# Fitting a minibinder to a phage tail assembly protein

The target is a phage tail assembly protein from Fusobacteriaceae, or possibly one domain of it. Its binding site combines strands and their neighboring loops with a helical surface, placing hydrophobic side chains between charged patches.

Target sequence: MKETNETEDKNIEEKAETQPKNIKPKIELKEDKVIVTLGGPITFNGEKIGKIELDFNSITGAEICEAESESLGKFFTPLPDVNYSTAYQAAIAAKASGIPFEAILELKSKDFRVITECTKGFLLG

The starting minibinder, 87 residues long: EESFDEFFEELMREQFPPKRYRPGLKQLRKEFPEEFSDEFPDDEDFDEALDELDEDDLMALFARFLVRLARLRRRYRREARRERRRQ

A model of the two together, with the target as the first chain:
Amino acid sequence: MKETNETEDKNIEEKAETQPKNIKPKIELKEDKVIVTLGGPITFNGEKIGKIELDFNSITGAEICEAESESLGKFFTPLPDVNYSTAYQAAIAAKASGIPFEAILELKSKDFRVITECTKGFLLG
Amino acid sequence: EESFDEFFEELMREQFPPKRYRPGLKQLRKEFPEEFSDEFPDDEDFDEALDELDEDDLMALFARFLVRLARLRRRYRREARRERRRQ
Repeated sequence: MKETNETEDKNIEEKAETQPKNIKPKIELKEDKVIVTLGGPITFNGEKIGKIELDFNSITGAEICEAESESLGKFFTPLPDVNYSTAYQAAIAAKASGIPFEAILELKSKDFRVITECTKGFLLG
Repeated sequence: EESFDEFFEELMREQFPPKRYRPGLKQLRKEFPEEFSDEFPDDEDFDEALDELDEDDLMALFARFLVRLARLRRRYRREARRERRRQ
């Protein structure tokens, strides 16, 4: 009775080991730019996105204002400090990379977290 | 003497795959303790806290502090240039 389940346990373990590789994002820092290789590449408007290059030094005051407006217009969150808003962090990352805000929002959670954490480091650091 | 730029570039040359985040953060803590003191005031607790974090949390923490250290590298380069002009 209990011995018949041993084969299924092996199959379960093999399926777990043969599941898609645990693909995590990779982070490189070259000069003043942060390069994130996505663990889950996406396609946005027919364009494939597998790497995001964040150039925080390129961001203008107009882009900061636009990022704040875009994030608040899409996600109503009454935060006392917008620098802690992940939506704002994502909108700033969109300006730093030239990738549309909507495309950043389609990133898988691990990739999105890395992108917003890099941006948070820029904003607060 | 070892300059901050040489140290930072050597650290970044190894590329930071996920399994390197924990030793990289420990090394950064040793070299720049002031950058970690607000979150980790006790050195002995830092290593223990890192060992308890999962890889996703380690990656997020590494990403946040790596960007902060890149800003320090720029400030260091500017200050070194200003001192050369005074001499």

The binder meets the target mostly through helix 5. Near the beginning of that helix, its acidic E55, D56 and D57 form salt bridges with a basic patch made of target K24, K110 and R113. Further along, binder V67 rests against target C118, G121 and F122, while binder F8, M12, L66 and A70 gather around target L29.

Each step makes mutations in the parent, meaning the best design so far, and is compared with it. All structures and binding outcomes here are computer predictions of the interface, with no measurement behind them.

## The edges of the target's helix and strand

Step 1, Q27R/R68K, is predicted to bind better. Binder position 27, in helix 2, makes no lasting contact as either residue. At position 68, arginine only grazes target G125, whereas lysine lies against target G121. Glycine leaves the backbone exposed, which may suit lysine's slender chain, though the two mutations are not tested apart. Both carry forward.

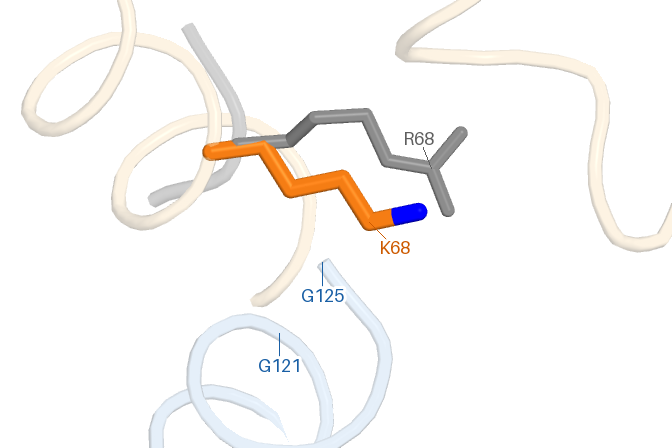
R68K beside target G121 and G125, with the old side chain in gray, the new one in orange and target residues in blue. Throughout, dashed lines are the polar contacts of just the one model drawn; the text goes by what most predictions agree on, which may be fewer bonds.

Step 2 makes Q15L/M59Q and is predicted to strengthen binding. Binder residue 15 stays off the target. At position 59, glutamine keeps methionine's contacts with target P25 and V114, reaches I27 and hydrogen bonds to the P25 backbone. Binder D57 also settles against target R113. An amide that both fills space and satisfies a backbone group is a plausible source of the gain, and the pair joins the parent.

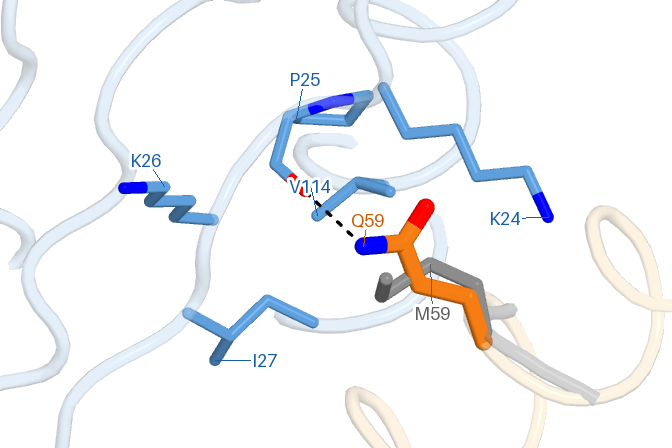
M59Q among target K24, P25, K26, I27 and V114.

With F16Y/K68Q, step 3 is predicted to bind much worse. Tyrosine at binder loop position 16 retains contact with target I27 and E28 and adds a hydrogen bond to the I27 backbone. Binder Q68 touches target G121 and G125, as the parent's lysine does. These contacts do not explain the drop, and the parent stays.

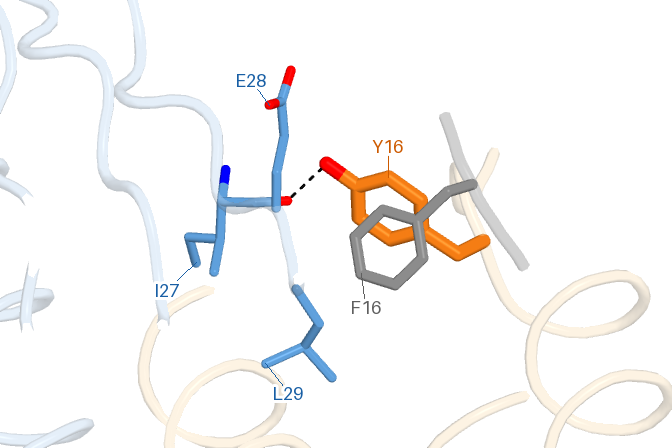
F16Y next to target I27, E28 and L29.

Step 4, Q59E/R64F, is predicted to weaken binding sharply. In the parent, binder Q59 bonds to the target backbone and binder R64 forms a salt bridge with target E117. The mutant cannot be placed reliably, so its contacts are unknown. One possible problem is that glutamate brings a charge among hydrophobic residues and cannot donate a hydrogen bond as glutamine can. The pair is discarded.

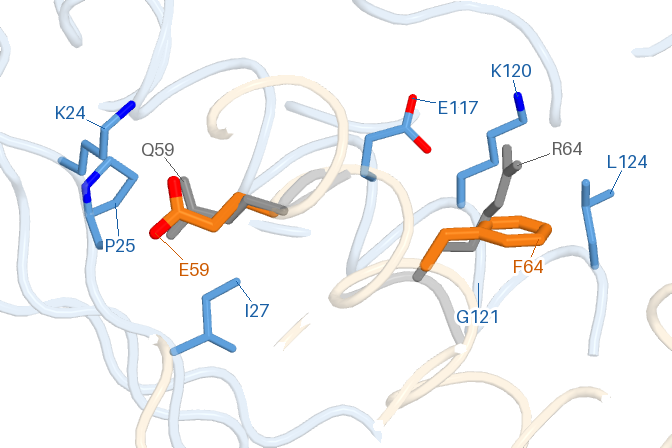
Q59E and R64F with target K24, P25, I27, E117, K120, G121 and L124.

In step 5, F16I alone is predicted to bind worse. Phenylalanine lies on target I27 and E28, but isoleucine holds no steady contact, suggesting that the shorter, branched side chain cannot span the gap. Elsewhere, binder R71 loses a hydrogen bond to the backbone of target G125. F16 stays.

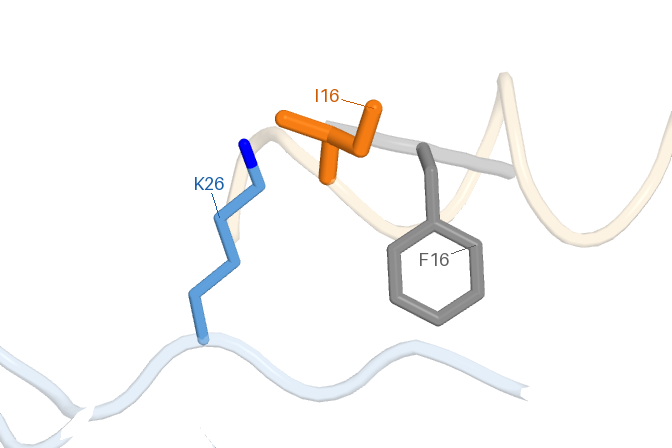
F16I near target K26, with the old binder laid onto the new pose.

## Along the target's helix to the D32 loop

Step 6 tries E31H/D57E, and predicted binding is essentially unchanged. Binder position 31 is off the interface before and after. Binder D57 forms a salt bridge with target R113, which the longer glutamate merely brushes, and binder R71 loses its hydrogen bonds to the target backbone. These polar links may contribute little overall. Neither mutation is kept.

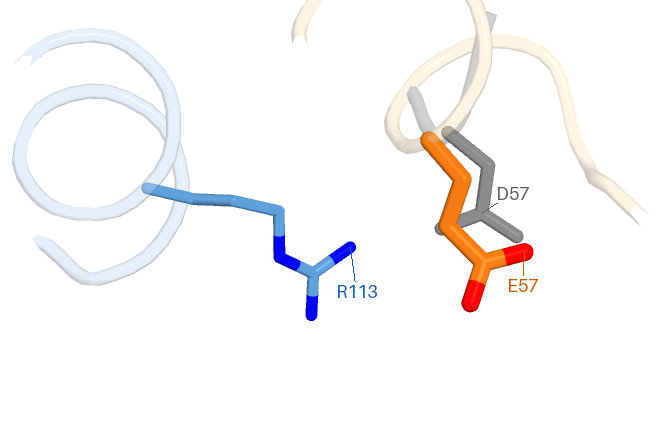
D57E beside target R113.

Step 7, R64F by itself, is predicted to bind better. Arginine pairs with target E117 but also sits near the positive charge of target K120. Phenylalanine gives up the salt bridge, removes that repulsion and lies across target K120, G121 and L124, a surface that appears to suit a flat, nonpolar ring. F64 enters the parent. Since step 4 differs only by Q59E, that glutamate now accounts for the earlier loss.

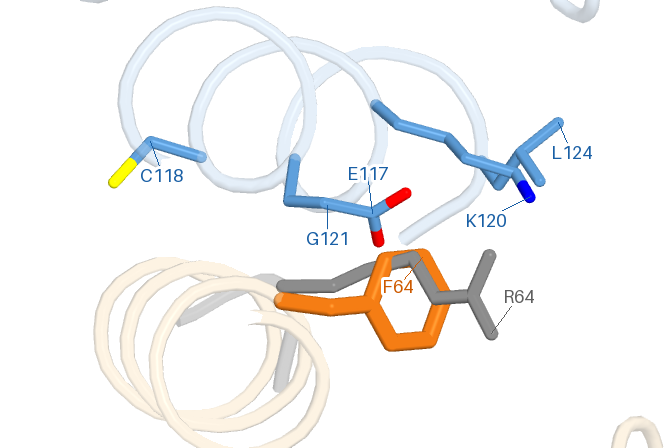
R64F against target E117, C118, K120, G121 and L124.

For step 8, R71P/R74Q, the prediction is much weaker binding. Binder R71 leans on target F122 and G125 and hydrogen bonds to their backbones, and proline loses all of this. Binder R74 pairs with target D32 and bonds to target N57, while glutamine only skims D32. Proline lacks the backbone NH that a helix relies on, so it may also distort helix 5. The parent is retained.

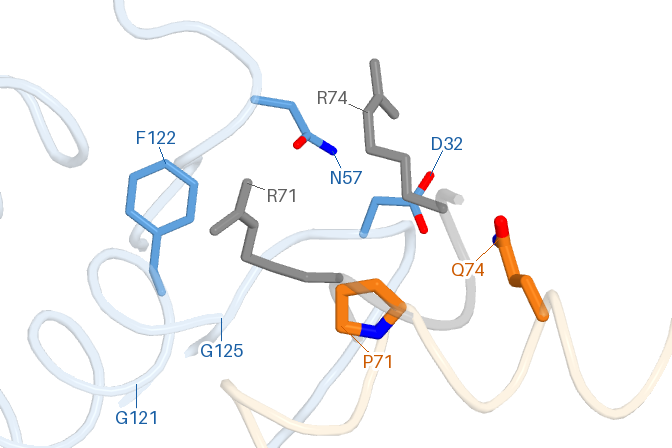
R71P and R74Q with target D32, N57, G121, F122 and G125.

Step 9 introduces E55K/R74P and is predicted to bind far worse. Binder residue 55 has only glancing contact with target K24 either way, although lysine brings positive charge toward a basic patch. Binder P74 loses the links to target D32 and N57, and binder R77 loses its own salt bridge to D32, consistent with a disturbed helix. Either mutation could contribute, and both are dropped.

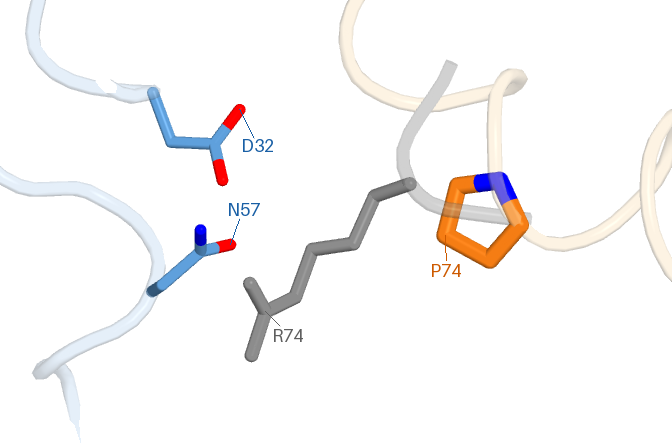
R74P near target D32 and N57.

## Against target R113 and E117

Step 10, F40Y/A60D, is predicted to weaken binding greatly. In the parent, binder F40 sits in a loop with no steady target contact, while binder A60 fits against target R113 and E117. No dependable pose emerges for the mutant, but aspartate might crowd this spot and repel E117. The parent stands.

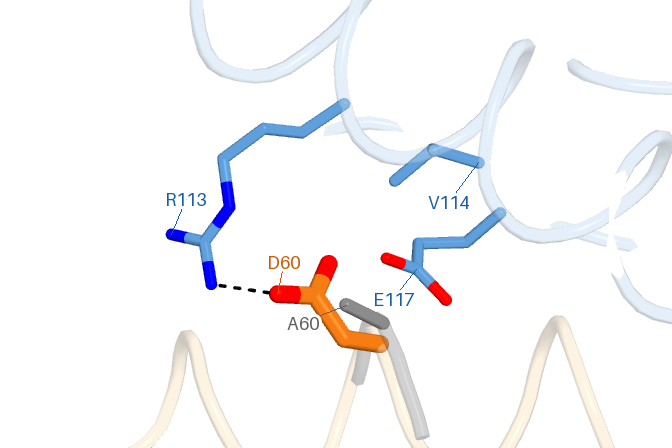
A60D with target R113, V114 and E117.

In step 11, R20H/A60R is predicted to bind much worse. Binder loop residue 20 remains off the target. Binder R60 still touches target R113 and E117, but puts like charge beside R113, whose salt bridge with binder D57 disappears. Together with step 10, this suggests that position 60 prefers something small and neutral, though each step includes another mutation. Neither change is adopted.

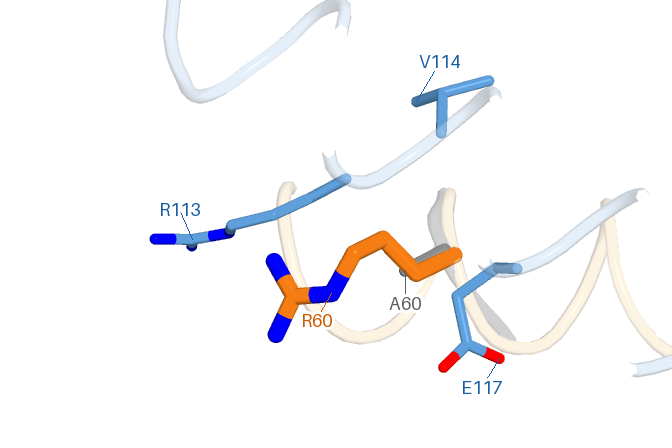
A60R with target R113, V114 and E117.

## The target's C-terminus and the neighboring strands

Step 12 makes R71M/R74Q and is predicted to strengthen binding. Methionine gives up arginine's backbone hydrogen bonds but stays against target F122. Binder Q74 hydrogen bonds to target D32 in place of the salt bridge, and binder R75 picks up the backbone of target G125. Step 8 has the same parent and also carries Q74, so methionine is clearly favored over proline, probably because it supports the helix while covering the aromatic ring. Both mutations carry forward, their separate shares of the gain unknown.

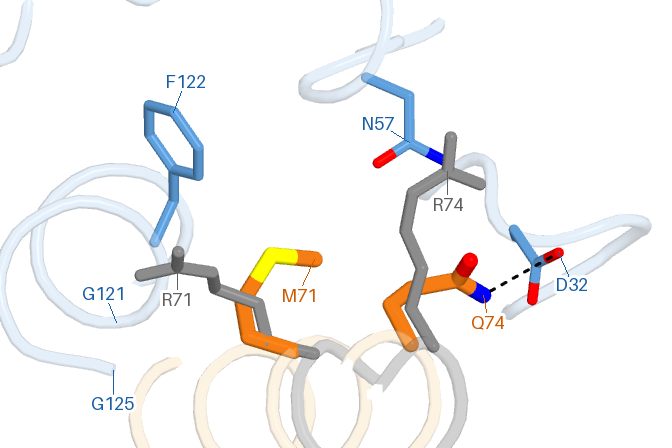
R71M and R74Q among target D32, N57, G121, F122 and G125.

With F64S/L66M, step 13 is predicted to bind far worse. The binder's F64 ring covers target E117, K120, G121 and L124, whereas serine hardly reaches E117 and G121. Binder M66 trades leucine's packing on target L29 for light touches on I27, L29 and V34. Looser packing at both positions may outweigh the contacts gained elsewhere, and the parent is unchanged.

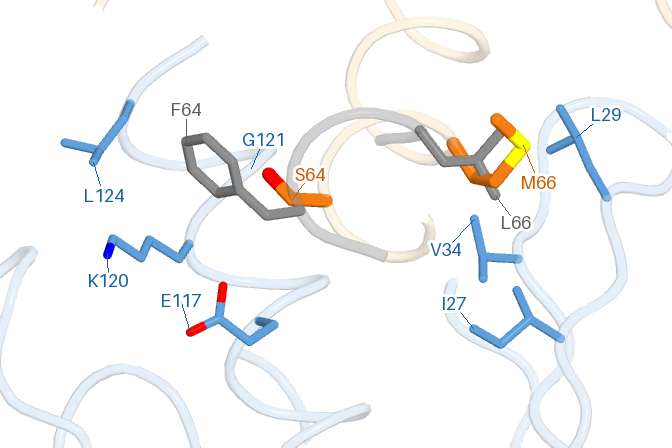
F64S and L66M with target I27, L29, V34, E117, K120, G121 and L124.

Step 14, Y21Q, is predicted to weaken binding severely. This tyrosine in binder helix 2 only grazes target P25, and glutamine makes no steady contact. That seems too little to explain the loss, but binder F8 and M12 also come away from target L29. The ring may therefore help hold the binder's helices in position. Y21 stays.

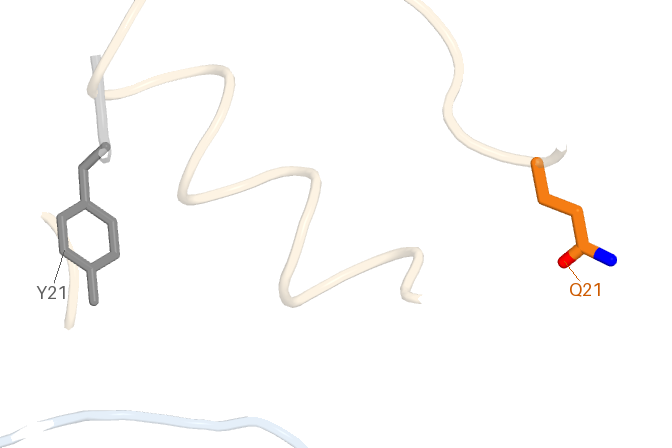
Y21Q with the old binder laid onto the new pose and no target residue close enough to draw.

Step 15 tries F62Y/F64Y and is predicted to bind worse. Each mutation adds a hydroxyl to a ring. Binder residue 62 loses its faint contact with target I27, while Y64 covers the same residues as F64. Binder M12 also leaves target L29, and binder R73 loses a salt bridge to target D32. Either hydroxyl could be awkward to bury, and neither is kept.

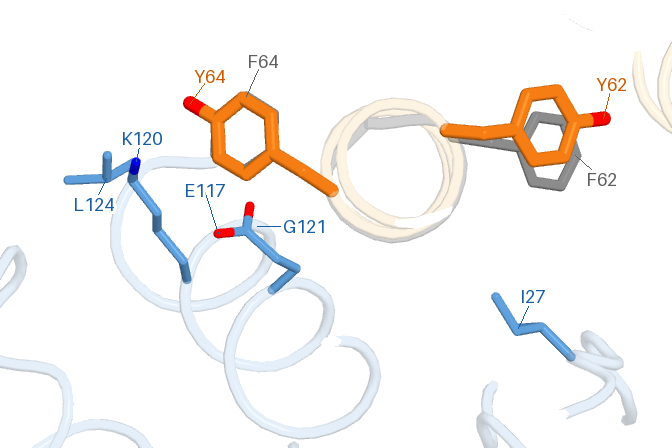
F62Y and F64Y with target I27, E117, K120, G121 and L124.

For step 16, D57S/A63S, the prediction is weaker binding. Binder S57 replaces the salt bridge to target R113 with a hydrogen bond. Binder residue 63 lightly touches target I27, V114, E117 and C118 as either alanine or serine. Because step 6 loses the same salt bridge without a net penalty, a hydroxyl in this largely nonpolar spot is a reasonable, unproven suspect. The parent remains.

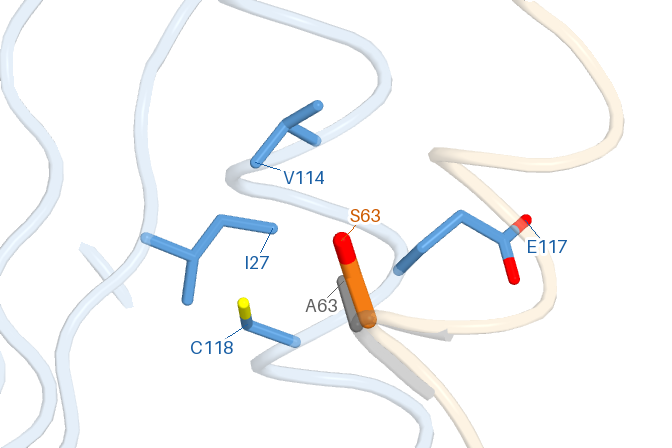
A63S among target I27, V114, E117 and C118.

Step 17, A70L, is predicted to bind better. Both side chains contact target L29, but leucine offers more hydrophobic surface and probably fills the space more fully. Binder F16 gains contact with target I27 and L29, while binder F8 loses contact with L29. L70 joins the parent.

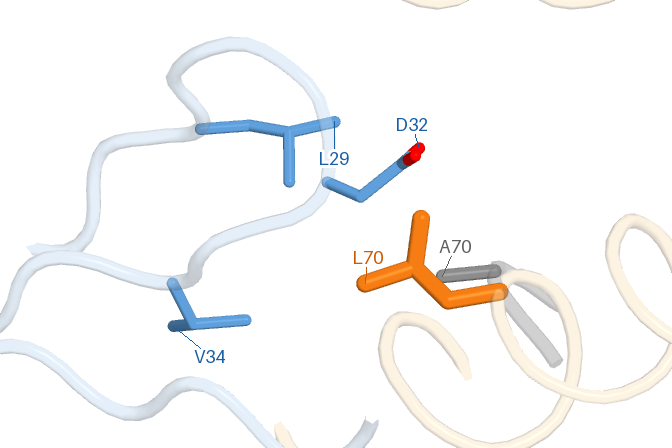
A70L beside target L29, D32 and V34.

In step 18, L66I/K68A is predicted to weaken binding substantially. Binder L66 lightly touches target I27, L29 and V34, and isoleucine loses those contacts. Binder A68 only skims target G121 and G125, where lysine rests on G125, and binder M71 loses G125 too. Isoleucine's branching near the backbone and alanine's short reach could each loosen the fit. Both are discarded.

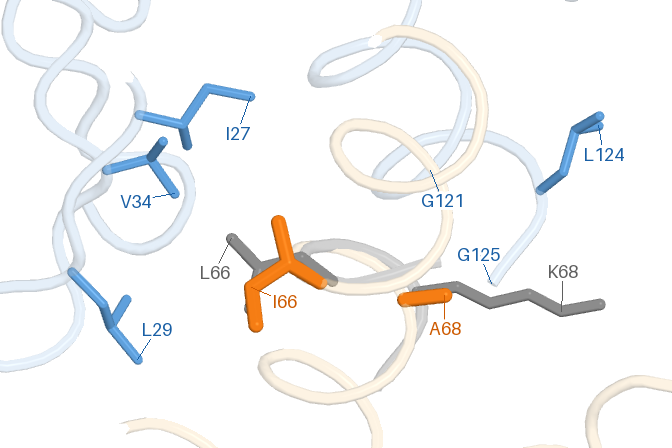
L66I and K68A with target I27, L29, V34, G121, L124 and G125.

## The whole interface

The best design comes from step 17 and carries Q15L/Q27R/M59Q/R64F/R68K/A70L/R71M/R74Q. It is predicted to bind far better than the starting design, with a confidently modelled interface.

Final sequence: EESFDEFFEELMRELFPPKRYRPGLKRLRKEFPEEFSDEFPDDEDFDEALDELDEDDLQALFAFFLVKLLMLRQRYRREARRERRRQ

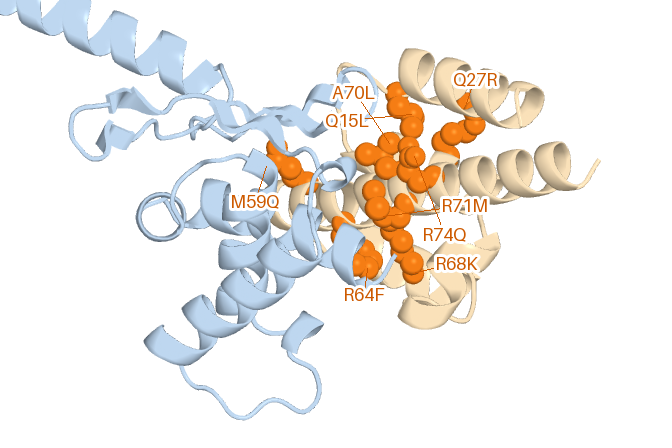
The final complex, with the target in pale blue, the binder in pale orange and side chains that differ from the start as orange spheres.

The predictions favor a binder that lays a continuous helix with a hydrophobic face across this site. On the binder, that means phenylalanine at 64 over target G121 and L124, valine at 67 and methionine at 71 against target F122, and leucine at 70 on target L29. Binder M12 and the F16 ring cover the target's strand from outside that helix.

Around this core, the favored polar residues have specific partners. Binder Q59 offers a neutral amide to the backbone of target P25, and binder D56 and D57 face the target's basic patch. Binder K68 and R75 meet target G125, while binder R73, Q74 and R77 engage target D32.

The predictions argue against glutamate at binder position 59, proline within helix 5, isoleucine in place of F16 and glutamine in place of Y21. With less certainty, because the mutations come in pairs, they also favor keeping small alanines at 60 and 63, leucine at 66, and rings without hydroxyls at 62 and 64.